# Editing a minibinder against a thioredoxin-dependent peroxiredoxin

The target, a thioredoxin-dependent peroxiredoxin: MSGILRAGARVPPFTLPDRQGSKVSLDHLLMAGPVVLDFVRGAWCAYGEESLAQFASAYDRITTLGAKAVAIAPHGRPAHAGDALPMPELIDMDMKVARAFGLAFDLPAELRTRYLALGYTPPRTQIAGSFLVPIPATYLIDPDGLVVLAYVSVDYRTRFDSESLITALQALTVRRKTGERAARQLVMGRRRARHAV

The starting binder, 83 residues long: MTLEELAEELSLKLNKEIEKDGESFYVDVSPSYKDGKPVIEVRIYNMLNGKKFQLPSIEFPPEEENIVENVLKIVKGFKSLFL

Modelled complex:
Amino acid sequence: MSGILRAGARVPPFTLPDRQGSKVSLDHLLMAGPVVLDFVRGAWCAYGEESLAQFASAYDRITTLGAKAVAIAPHGRPAHAGDALPMPELIDMDMKVARAFGLAFDLPAELRTRYLALGYTPPRTQIAGSFLVPIPATYLIDPDGLVVLAYVSVDYRTRFDSESLITALQALTVRRKTGERAARQLVMGRRRARHAV
Amino acid sequence: MTLEELAEELSLKLNKEIEKDGESFYVDVSPSYKDGKPVIEVRIYNMLNGKKFQLPSIEFPPEEENIVENVLKIVKGFKSLFL
């Protein structure tokens, strides 16, 4: 079982379908810039829906700073839900991606009846008797696949502060521009040294 | 201080703090290496109705500040799910 993925780690690769069945790959998203991943509990959970709404409210700022943002859930939101999300919702039906990030745990049998009554359906796994539940989390991943920020909400009632995410995105933008300027200056310095002979 | 000595010290300190608020959770802290770099692995357990239940682990570089505080936040979050 993978441990909880933290800042400084390499992100596991994945490809997941969106609600329309189209495949979305993390590597492809990273070709366009930084990626924000929002792992959510699902529509069965009111706190999960509140957290997703808060993430969605930051979407325009995230994309203006050059990042792609996606939500990841074990089940898609019901088709009759009228409120479209501004970002893609990726379906991690067997929770394979959440498990790779360390964002799944097996719920003790004593609590399972409560979750079923709330409308949760655990994913099928090859492990008989398992009942996986997702841990909500928000990740910022740089274009090289390095986790820059990881906010893991084991207590799903706590709210993520989007300002920390925005600050981290702003810092990534500054580092990229600084690196590009330094690379141009190095190339120019080598050209001058060659011609100054 | 060796990596083994640090892991032992963290294990004792964490379990002492965790037990203050109830006795069903504990951690096992061990030294490890990933890609040639030392890490502290914290495995989290819950004893529920006499059964041992393993929760997701978490890893830290040994130089990380606030390992105890970060682990206690995670354990508190799991406790809230089981209460």
């Amino acid at each position: 079982m993978s441990g909880i993925l933290r800042a400084g780690a390499r992100v596991p690769p994945f490809t997941l379908p969106d609600r329309q069945g189209s495949k979305v790959s993390l590597d492809h998203l990273l070709m366009a810039g930084p990626v924000v991943l929002d792992f959510v509990r699902g529509a069965w959970c009111a706190y999960g829906e509140e957290s997703l709404a808060q993430f969605a409210s930051a979407y325009d700022r995230i994309t203006t700073l050059g990042a792609k943002a996606v939500a990841i859930a074990p089940h898609g939101r019901p088709a009759h839900a009228g409120d479209a999300l501004p970002m893609p919702e990726l379906i991690d039906m067997d929770m394979k991606v959440a498990r790779a990030f360390g964002l799944a745990f097996d719920l003790p049998a004593e609590l399972r009846t409560r979750y079923l009554a709330l409308g949760y359906t655990p994913p099928r796994t090859q492990i008989a008797g398992s009942f996986l539940v997702p841990i909500p989390a928000t990740y910022l991943i740089d274009p090289d696949g390095l986790v820059v920020l990881a906010y893991v909400s084991v207590d799903y009632r706590t709210r993520f502060d989007s300002e920390s995410l925005i600050t981290a995105l702003q810092a990534l933008t500054v580092r990229r521009k600084t690196g590009e300027r330094a690379a141009r200056q190095l190339v120019m310095g080598r050209r001058r040294a060659r011609h100054a002979v | 201080m060796t990596l083994e000595e640090l892991a032992e010290e963290l294990s004792l300190k964490l379990n002492k703090e965790i037990e203050k608020d109830g006795e069903s959770f504990y951690v096992d802290v061990s030294p490890s290496y990933k890609d040639g770099k030392p890490v502290i692995e914290v495995r989290i357990y819950n004893m529920l109705n006499g059964k041992k239940f393993q929760l997701p682990s978490i890893e830290f570089p040994p130089e990380e500040e606030n390992i105890v505080e970060n682990v206690l936040k995670i354990v508190k979050g799991f406790k809230s799910l089981f209460l």

The target's site combines a largely hydrophobic patch (Phe105, Pro108, Leu111, Ile135, Val154 and Tyr156) with an N-terminal stretch bearing Ile4 and Arg6. The binder covers the patch mainly with its second helix and meets the stretch with a loop and its fourth strand.

All structures and outcomes here are computed, and no experiment supports the statements about binding. Each mutant is compared with the baseline, the best design so far. Edited residues always belong to the binder.

## Mutant 1

Q: Leu48 rests on the target's Pro108, and Phe60 on its Arg6. What comes of changing leucine 48 to histidine and phenylalanine 60 to leucine?

A: The pair is expected to reduce affinity. His48 gives up Pro108 for a hydrogen bond to target Glu110, Leu60 still meets Arg6, and binder Leu55 leaves target Phe105. The polar bond may not repay the lost packing.

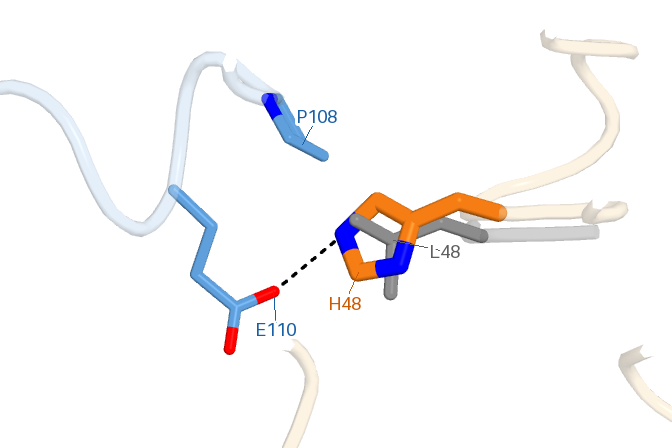
Leucine 48 to histidine beside Pro108 and Glu110, with the old side chain gray, the new one orange and target residues blue. Only one of the repeated predictions is pictured each time, with dashes for its possible hydrogen bonds; the description keeps to bonds found in a majority of the models.

## Mutant 2

Q: Gly77 only grazes the target's Val154 and Asp155, while Phe60 lies against its Arg6. How about glycine 77 to tyrosine with phenylalanine 60 to tryptophan?

A: Affinity is expected to fall. The binder docks differently, with Tyr77 against target Arg41, Val133 and Pro136 and Trp60 against Tyr156. The original arrangement may lack room for these larger rings.

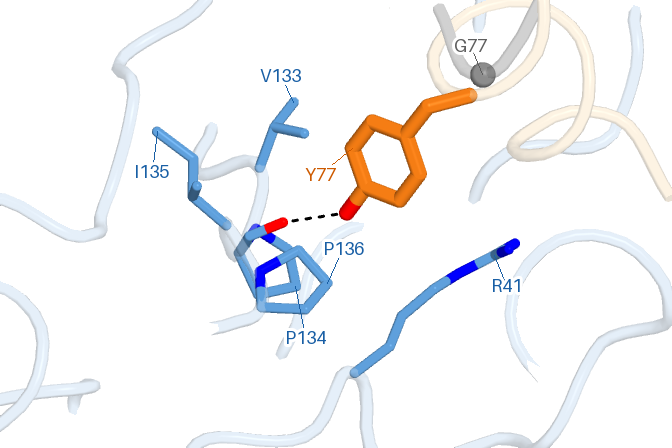
Glycine 77 to tyrosine near target Arg41, Val133 and Pro136, with the old binder overlaid on the new pose.

## Mutant 3

Q: Phe78 spans the target's Phe105, Ile135 and Val154, and Asn70 brushes its Arg6. What follows from phenylalanine 78 to leucine and asparagine 70 to histidine?

A: This is expected to reduce affinity sharply. Leu78 retains only Val154, His70 has no stable contact, and binder Ser80 replaces Leu81 against target Tyr156. Leucine is probably too small to bridge the patch.

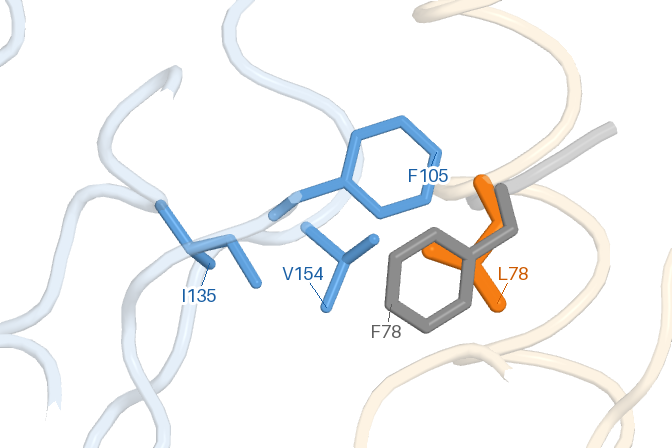
Phenylalanine 78 to leucine, with target Phe105, Ile135 and Val154.

## Mutant 4

Q: Leu81 sits against the target's Phe105 and Tyr156, while Glu41 has no steady partner there. What about leucine 81 to histidine and glutamate 41 to arginine?

A: The edits are expected to enhance affinity, and both enter the baseline. His81 keeps the aromatic neighbors and adds hydrogen bonds to the target's Arg41, Tyr115 and Val154 backbone. Binder Leu48 also reaches target Glu110, and the Leu83 backbone bonds to Arg114. The binder's new arginine makes no steady contact, so histidine, which can both pack and hydrogen-bond, is the likelier contributor.

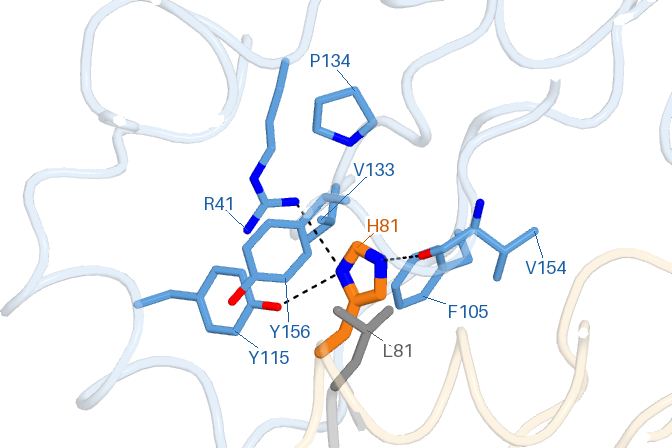
Leucine 81 to histidine among target Arg41, Phe105, Tyr115, Val154 and Tyr156.

## Mutant 5

Q: Phe53 leans on the target's Pro108, and Ser80 skims its Val154 to Arg157 loop. How do phenylalanine 53 to histidine and serine 80 to proline fare?

A: Together they are expected to reduce affinity greatly. No reliable docking emerges, so contacts cannot explain why. Histidine may be a poorer hydrophobic partner for Pro108.

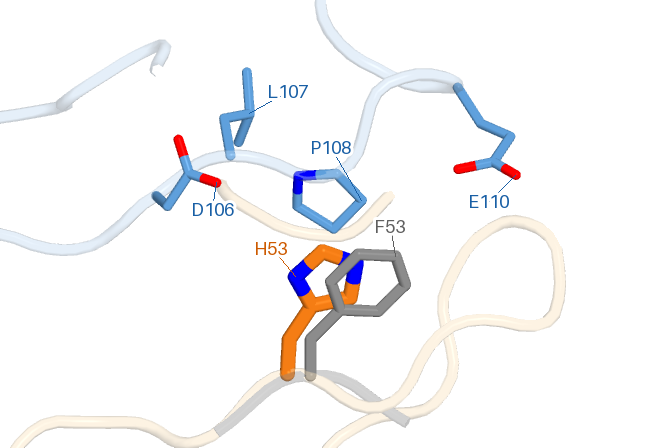
Phenylalanine 53 to histidine near target Pro108 and Glu110, overlaid on the earlier pose.

## Mutant 6

Q: Pro56 nestles among the target's Ile4, Gly102 and Phe105, and Gln54 hardly reaches its Met1. What happens with proline 56 to tyrosine and glutamine 54 to tryptophan?

A: A large loss of affinity is expected. Tyr56 bonds to the Gly102 backbone but leaves Phe105, and Trp54 finds no lasting partner. The binder shifts, and its residues 57 to 59 release target Ile4 and Arg6. Compact, rigid proline may keep that segment aligned.

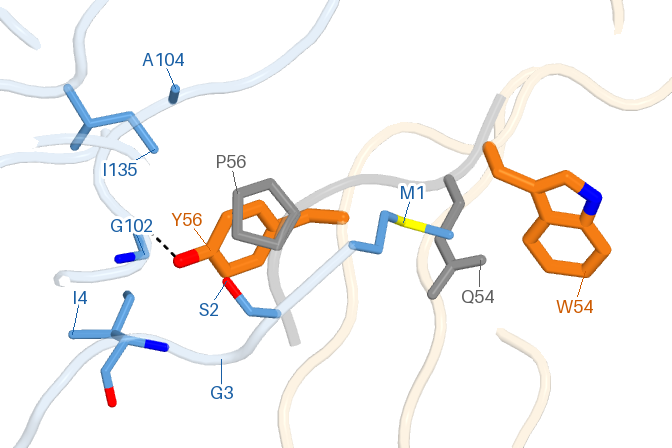
Proline 56 to tyrosine and glutamine 54 to tryptophan, with target Met1, Ile4 and Gly102.

## Mutant 7

Q: Ser57 and Leu83 hydrogen-bond through their backbones to the target's Ile4 and Arg114, respectively. What do serine 57 to phenylalanine and leucine 83 to asparagine do?

A: Expected affinity barely moves, and the baseline stays. Both bonds survive, as backbone bonds often can. Phe57 adds packing on target Ser2 and Gly3, and binder Asn49 bonds to Glu110, with no evident benefit.

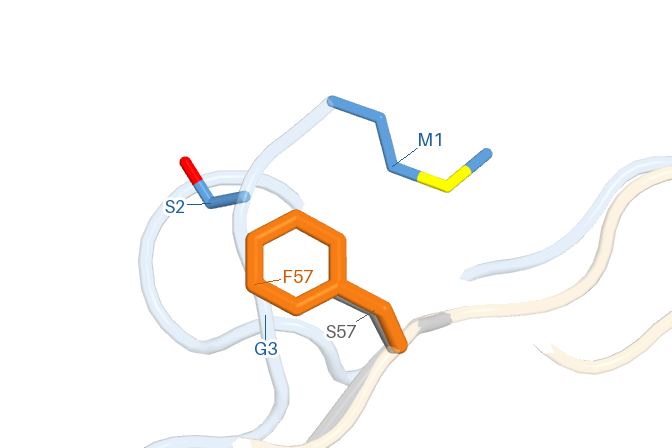
Serine 57 to phenylalanine beside target Met1, Ser2 and Gly3.

## Mutant 8

Q: Phe82 covers the target's Pro108 and Leu111, and Phe60 its Arg6. What is the effect of phenylalanine 82 to glutamine with phenylalanine 60 to histidine?

A: They are expected to reduce affinity steeply. His60 hydrogen-bonds to Arg6 and the Gln82 backbone to target Arg114, but Gln82 loses Pro108, and binder His81 loses Tyr115. Large hydrophobic rings seem to serve better than these polar groups.

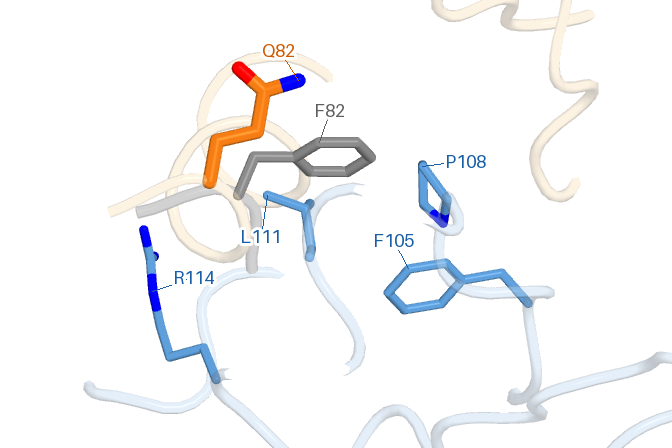
Phenylalanine 82 to glutamine, with target Phe105, Pro108, Leu111 and Arg114.

## Mutant 9

Q: Ile74 touches the target's Val154, and Ser57 pairs with its Ile4 backbone. Where do isoleucine 74 to tryptophan and serine 57 to threonine lead?

A: They are expected to reduce affinity. Thr57 keeps the pairing and Trp74 reaches Ile4 too, but binder Ile58 leaves target Arg6 and Leu48 leaves Glu110. Since position 57 tolerated phenylalanine, the bulky tryptophan is the stronger suspect.

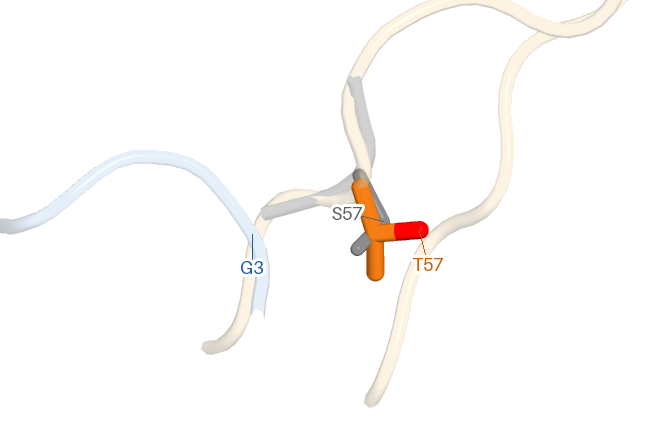
Serine 57 to threonine beside target Gly3.

## Mutant 10

Q: Glu64 forms a salt bridge with the target's Arg6, and Gly77 lies just off its Val154 and Asp155. What about glutamate 64 to arginine and glycine 77 to serine?

A: Expected affinity drops a long way, and the model finds no convincing pose. Arg64 would plausibly repel Arg6, and even serine might crowd position 77.

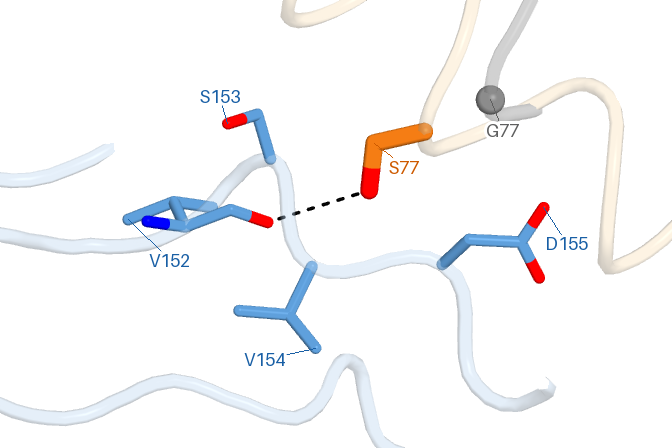
Glycine 77 to serine near target Val154 and Asp155.

## Mutant 11

Q: Pro56 contacts the target's Ile4, Gly102 and Phe105, and the Glu59 backbone bonds to its Arg6. How do proline 56 to isoleucine and glutamate 59 to aspartate compare?

A: This mutant is expected to reduce affinity severely. Asp59 holds its bond, but Ile56 keeps only Ile4. The pose shifts, taking binder Leu48 and Phe53 off target Pro108. Again, proline appears to position the binder.

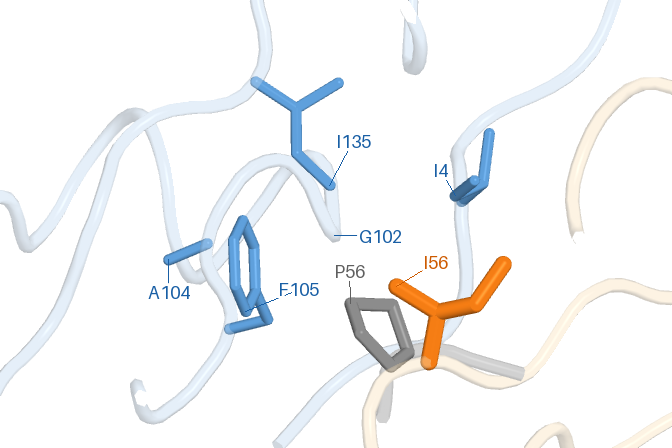
Proline 56 to isoleucine among target Ile4, Gly102 and Phe105.

## Mutant 12

Q: Leu55 meets the target's Phe105, and the Leu83 backbone its Arg114. What results from leucine 55 to methionine and leucine 83 to glutamate?

A: Affinity is expected to stay about level, so neither edit is kept. Both contacts persist, although binder Phe78 slips off Phe105 and Leu48 off target Glu110. Methionine seems a fair hydrophobic substitute, and Glu83 forms no salt bridge.

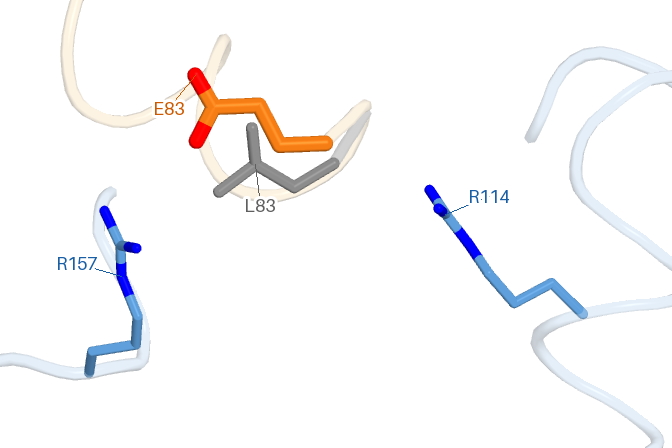
Leucine 83 to glutamate near target Arg114 and Arg157.

## Mutant 13

Q: Leu48 lies against the target's Pro108, Glu110 and Leu111, and Glu59 bonds by its backbone to Arg6. What comes of leucine 48 to arginine and glutamate 59 to glutamine?

A: The combination is expected to reduce affinity markedly. No trustworthy pose remains to inspect. Despite nearby Glu110, a long, charged side chain may fit poorly against proline and leucine.

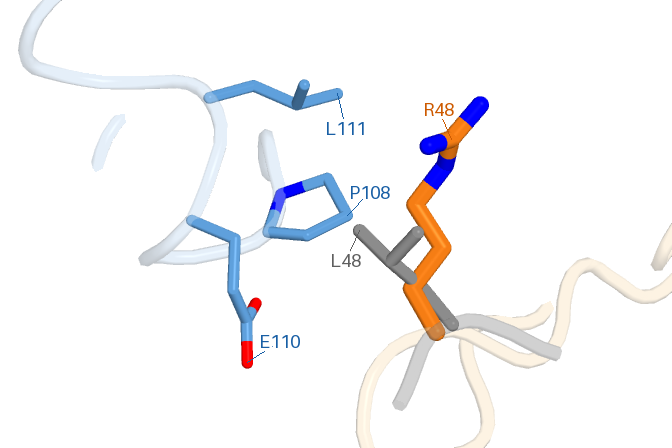
Leucine 48 to arginine near target Pro108, Glu110 and Leu111, overlaid on the earlier pose.

## Mutant 14

Q: Phe60 rests on the target's Arg6, and Phe82 on its Pro108 and Leu111. What happens with phenylalanine 60 to tryptophan and phenylalanine 82 to leucine?

A: Much weaker affinity is expected. Trp60 stays on Arg6, but binder Glu64 loses its salt bridge there. Leu82, like glutamine before it, misses Pro108. Size and shape apparently matter as well as hydrophobicity.

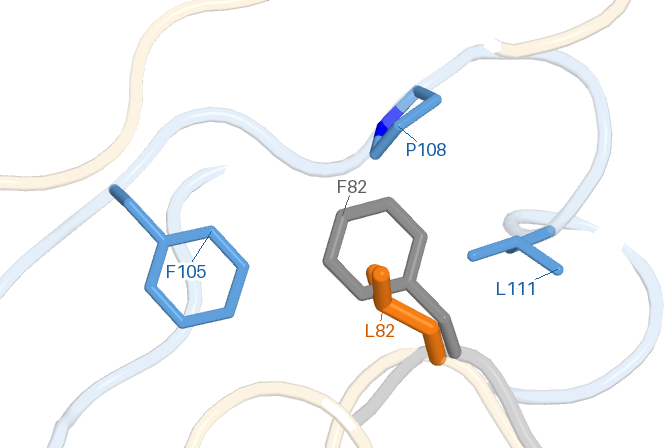
Phenylalanine 82 to leucine, with target Phe105, Pro108 and Leu111.

## Mutant 15

Q: The Glu59 and Leu83 backbones bond to the target's Arg6 and Arg114, respectively. How about glutamate 59 to glutamine and leucine 83 to phenylalanine?

A: These are expected to leave affinity essentially unchanged, and the baseline stands. Both bonds remain, probably because neither needs a particular side chain. That makes Arg48 the likelier problem in mutant 13.

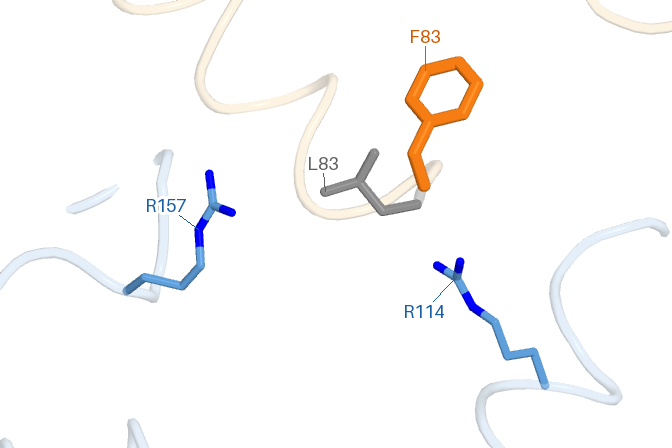
Leucine 83 to phenylalanine near target Arg114 and Arg157.

## Mutant 16

Q: Ser80 only skims the target's Val154 to Arg157 loop, and Lys37 makes no steady contact. What follows from serine 80 to proline with lysine 37 to arginine?

A: This pair is expected to enhance affinity and joins the baseline. Pro80 settles against target Tyr156 and Arg157, binder Phe82 gains Phe105, and Arg37 remains unengaged. Proline's nonpolar ring plausibly suits the tyrosine. Its presence here suggests that His53 caused the loss in mutant 5.

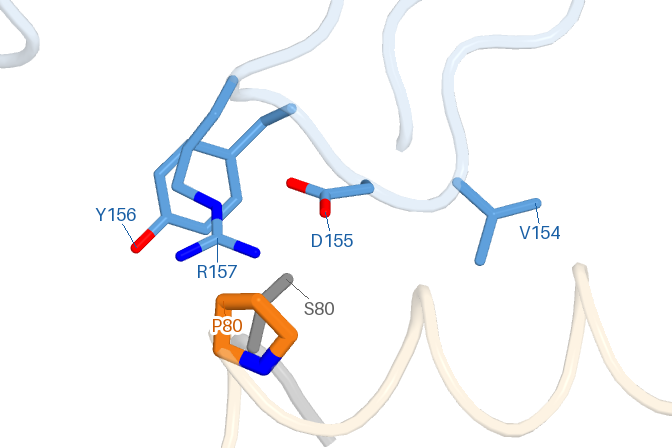
Serine 80 to proline beside target Val154, Asp155, Tyr156 and Arg157.

## Mutant 17

Q: Leu48 contacts the target's Pro108, Glu110 and Leu111, and Glu64 pairs with its Arg6. What do leucine 48 to methionine and glutamate 64 to aspartate bring?

A: They are expected to reduce affinity heavily. With no dependable pose, the cause is unclear. Aspartate may be too short for the salt bridge, or methionine may fit less snugly.

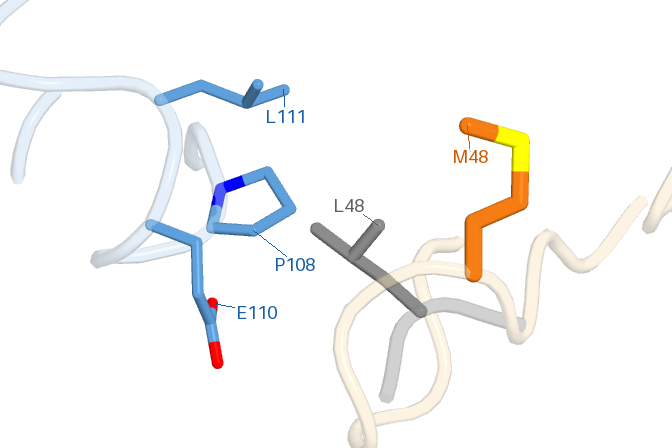
Leucine 48 to methionine near target Pro108, Glu110 and Leu111, overlaid on the earlier pose.

## The best design

Mutant 16 is the best overall: MTLEELAEELSLKLNKEIEKDGESFYVDVSPSYKDGRPVIRVRIYNMLNGKKFQLPSIEFPPEEENIVENVLKIVKGFKPHFL

It carries lysine 37 to arginine, glutamate 41 to arginine, serine 80 to proline and leucine 81 to histidine. Its interface is modelled confidently, with predicted affinity far above the start's. His81 keeps its bonds to the target's Tyr115 and Val154, though no longer to the target's Arg41.

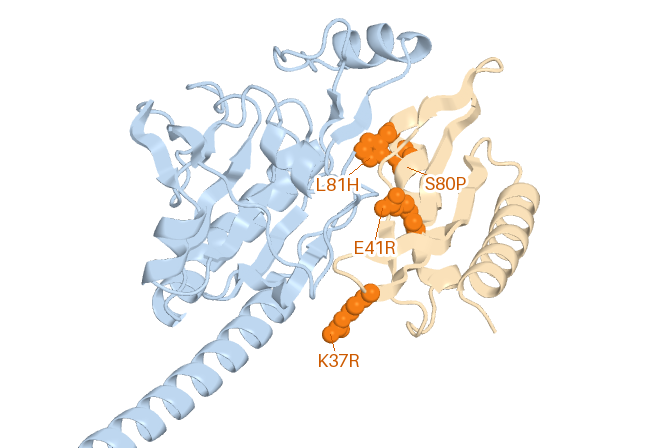
The final complex, with the target pale blue, the binder pale orange and side chains that differ from the start as orange spheres.

## What this target wants

Because edits came in pairs, these preferences are inferred. The predictions favor hydrophobic cover on the target's patch, from binder Leu48, Phe53, Ile74, Phe78 and Phe82, with leucine or methionine at 55. Near target Tyr156, they favor Pro80 for packing and His81 for both packing and hydrogen bonds. Along target Ile4 and Arg6, they favor rigid Pro56, an intact backbone at 57 to 59, aromatic Phe60 and acidic Glu64.

Binder positions 57, 59 and 83 bond through the backbone and look fairly tolerant. The predictions argue against replacing the interface phenylalanines, adding bulk at 56, 74 or 77, putting polar groups against target Pro108, or reversing the charge that faces its Arg6.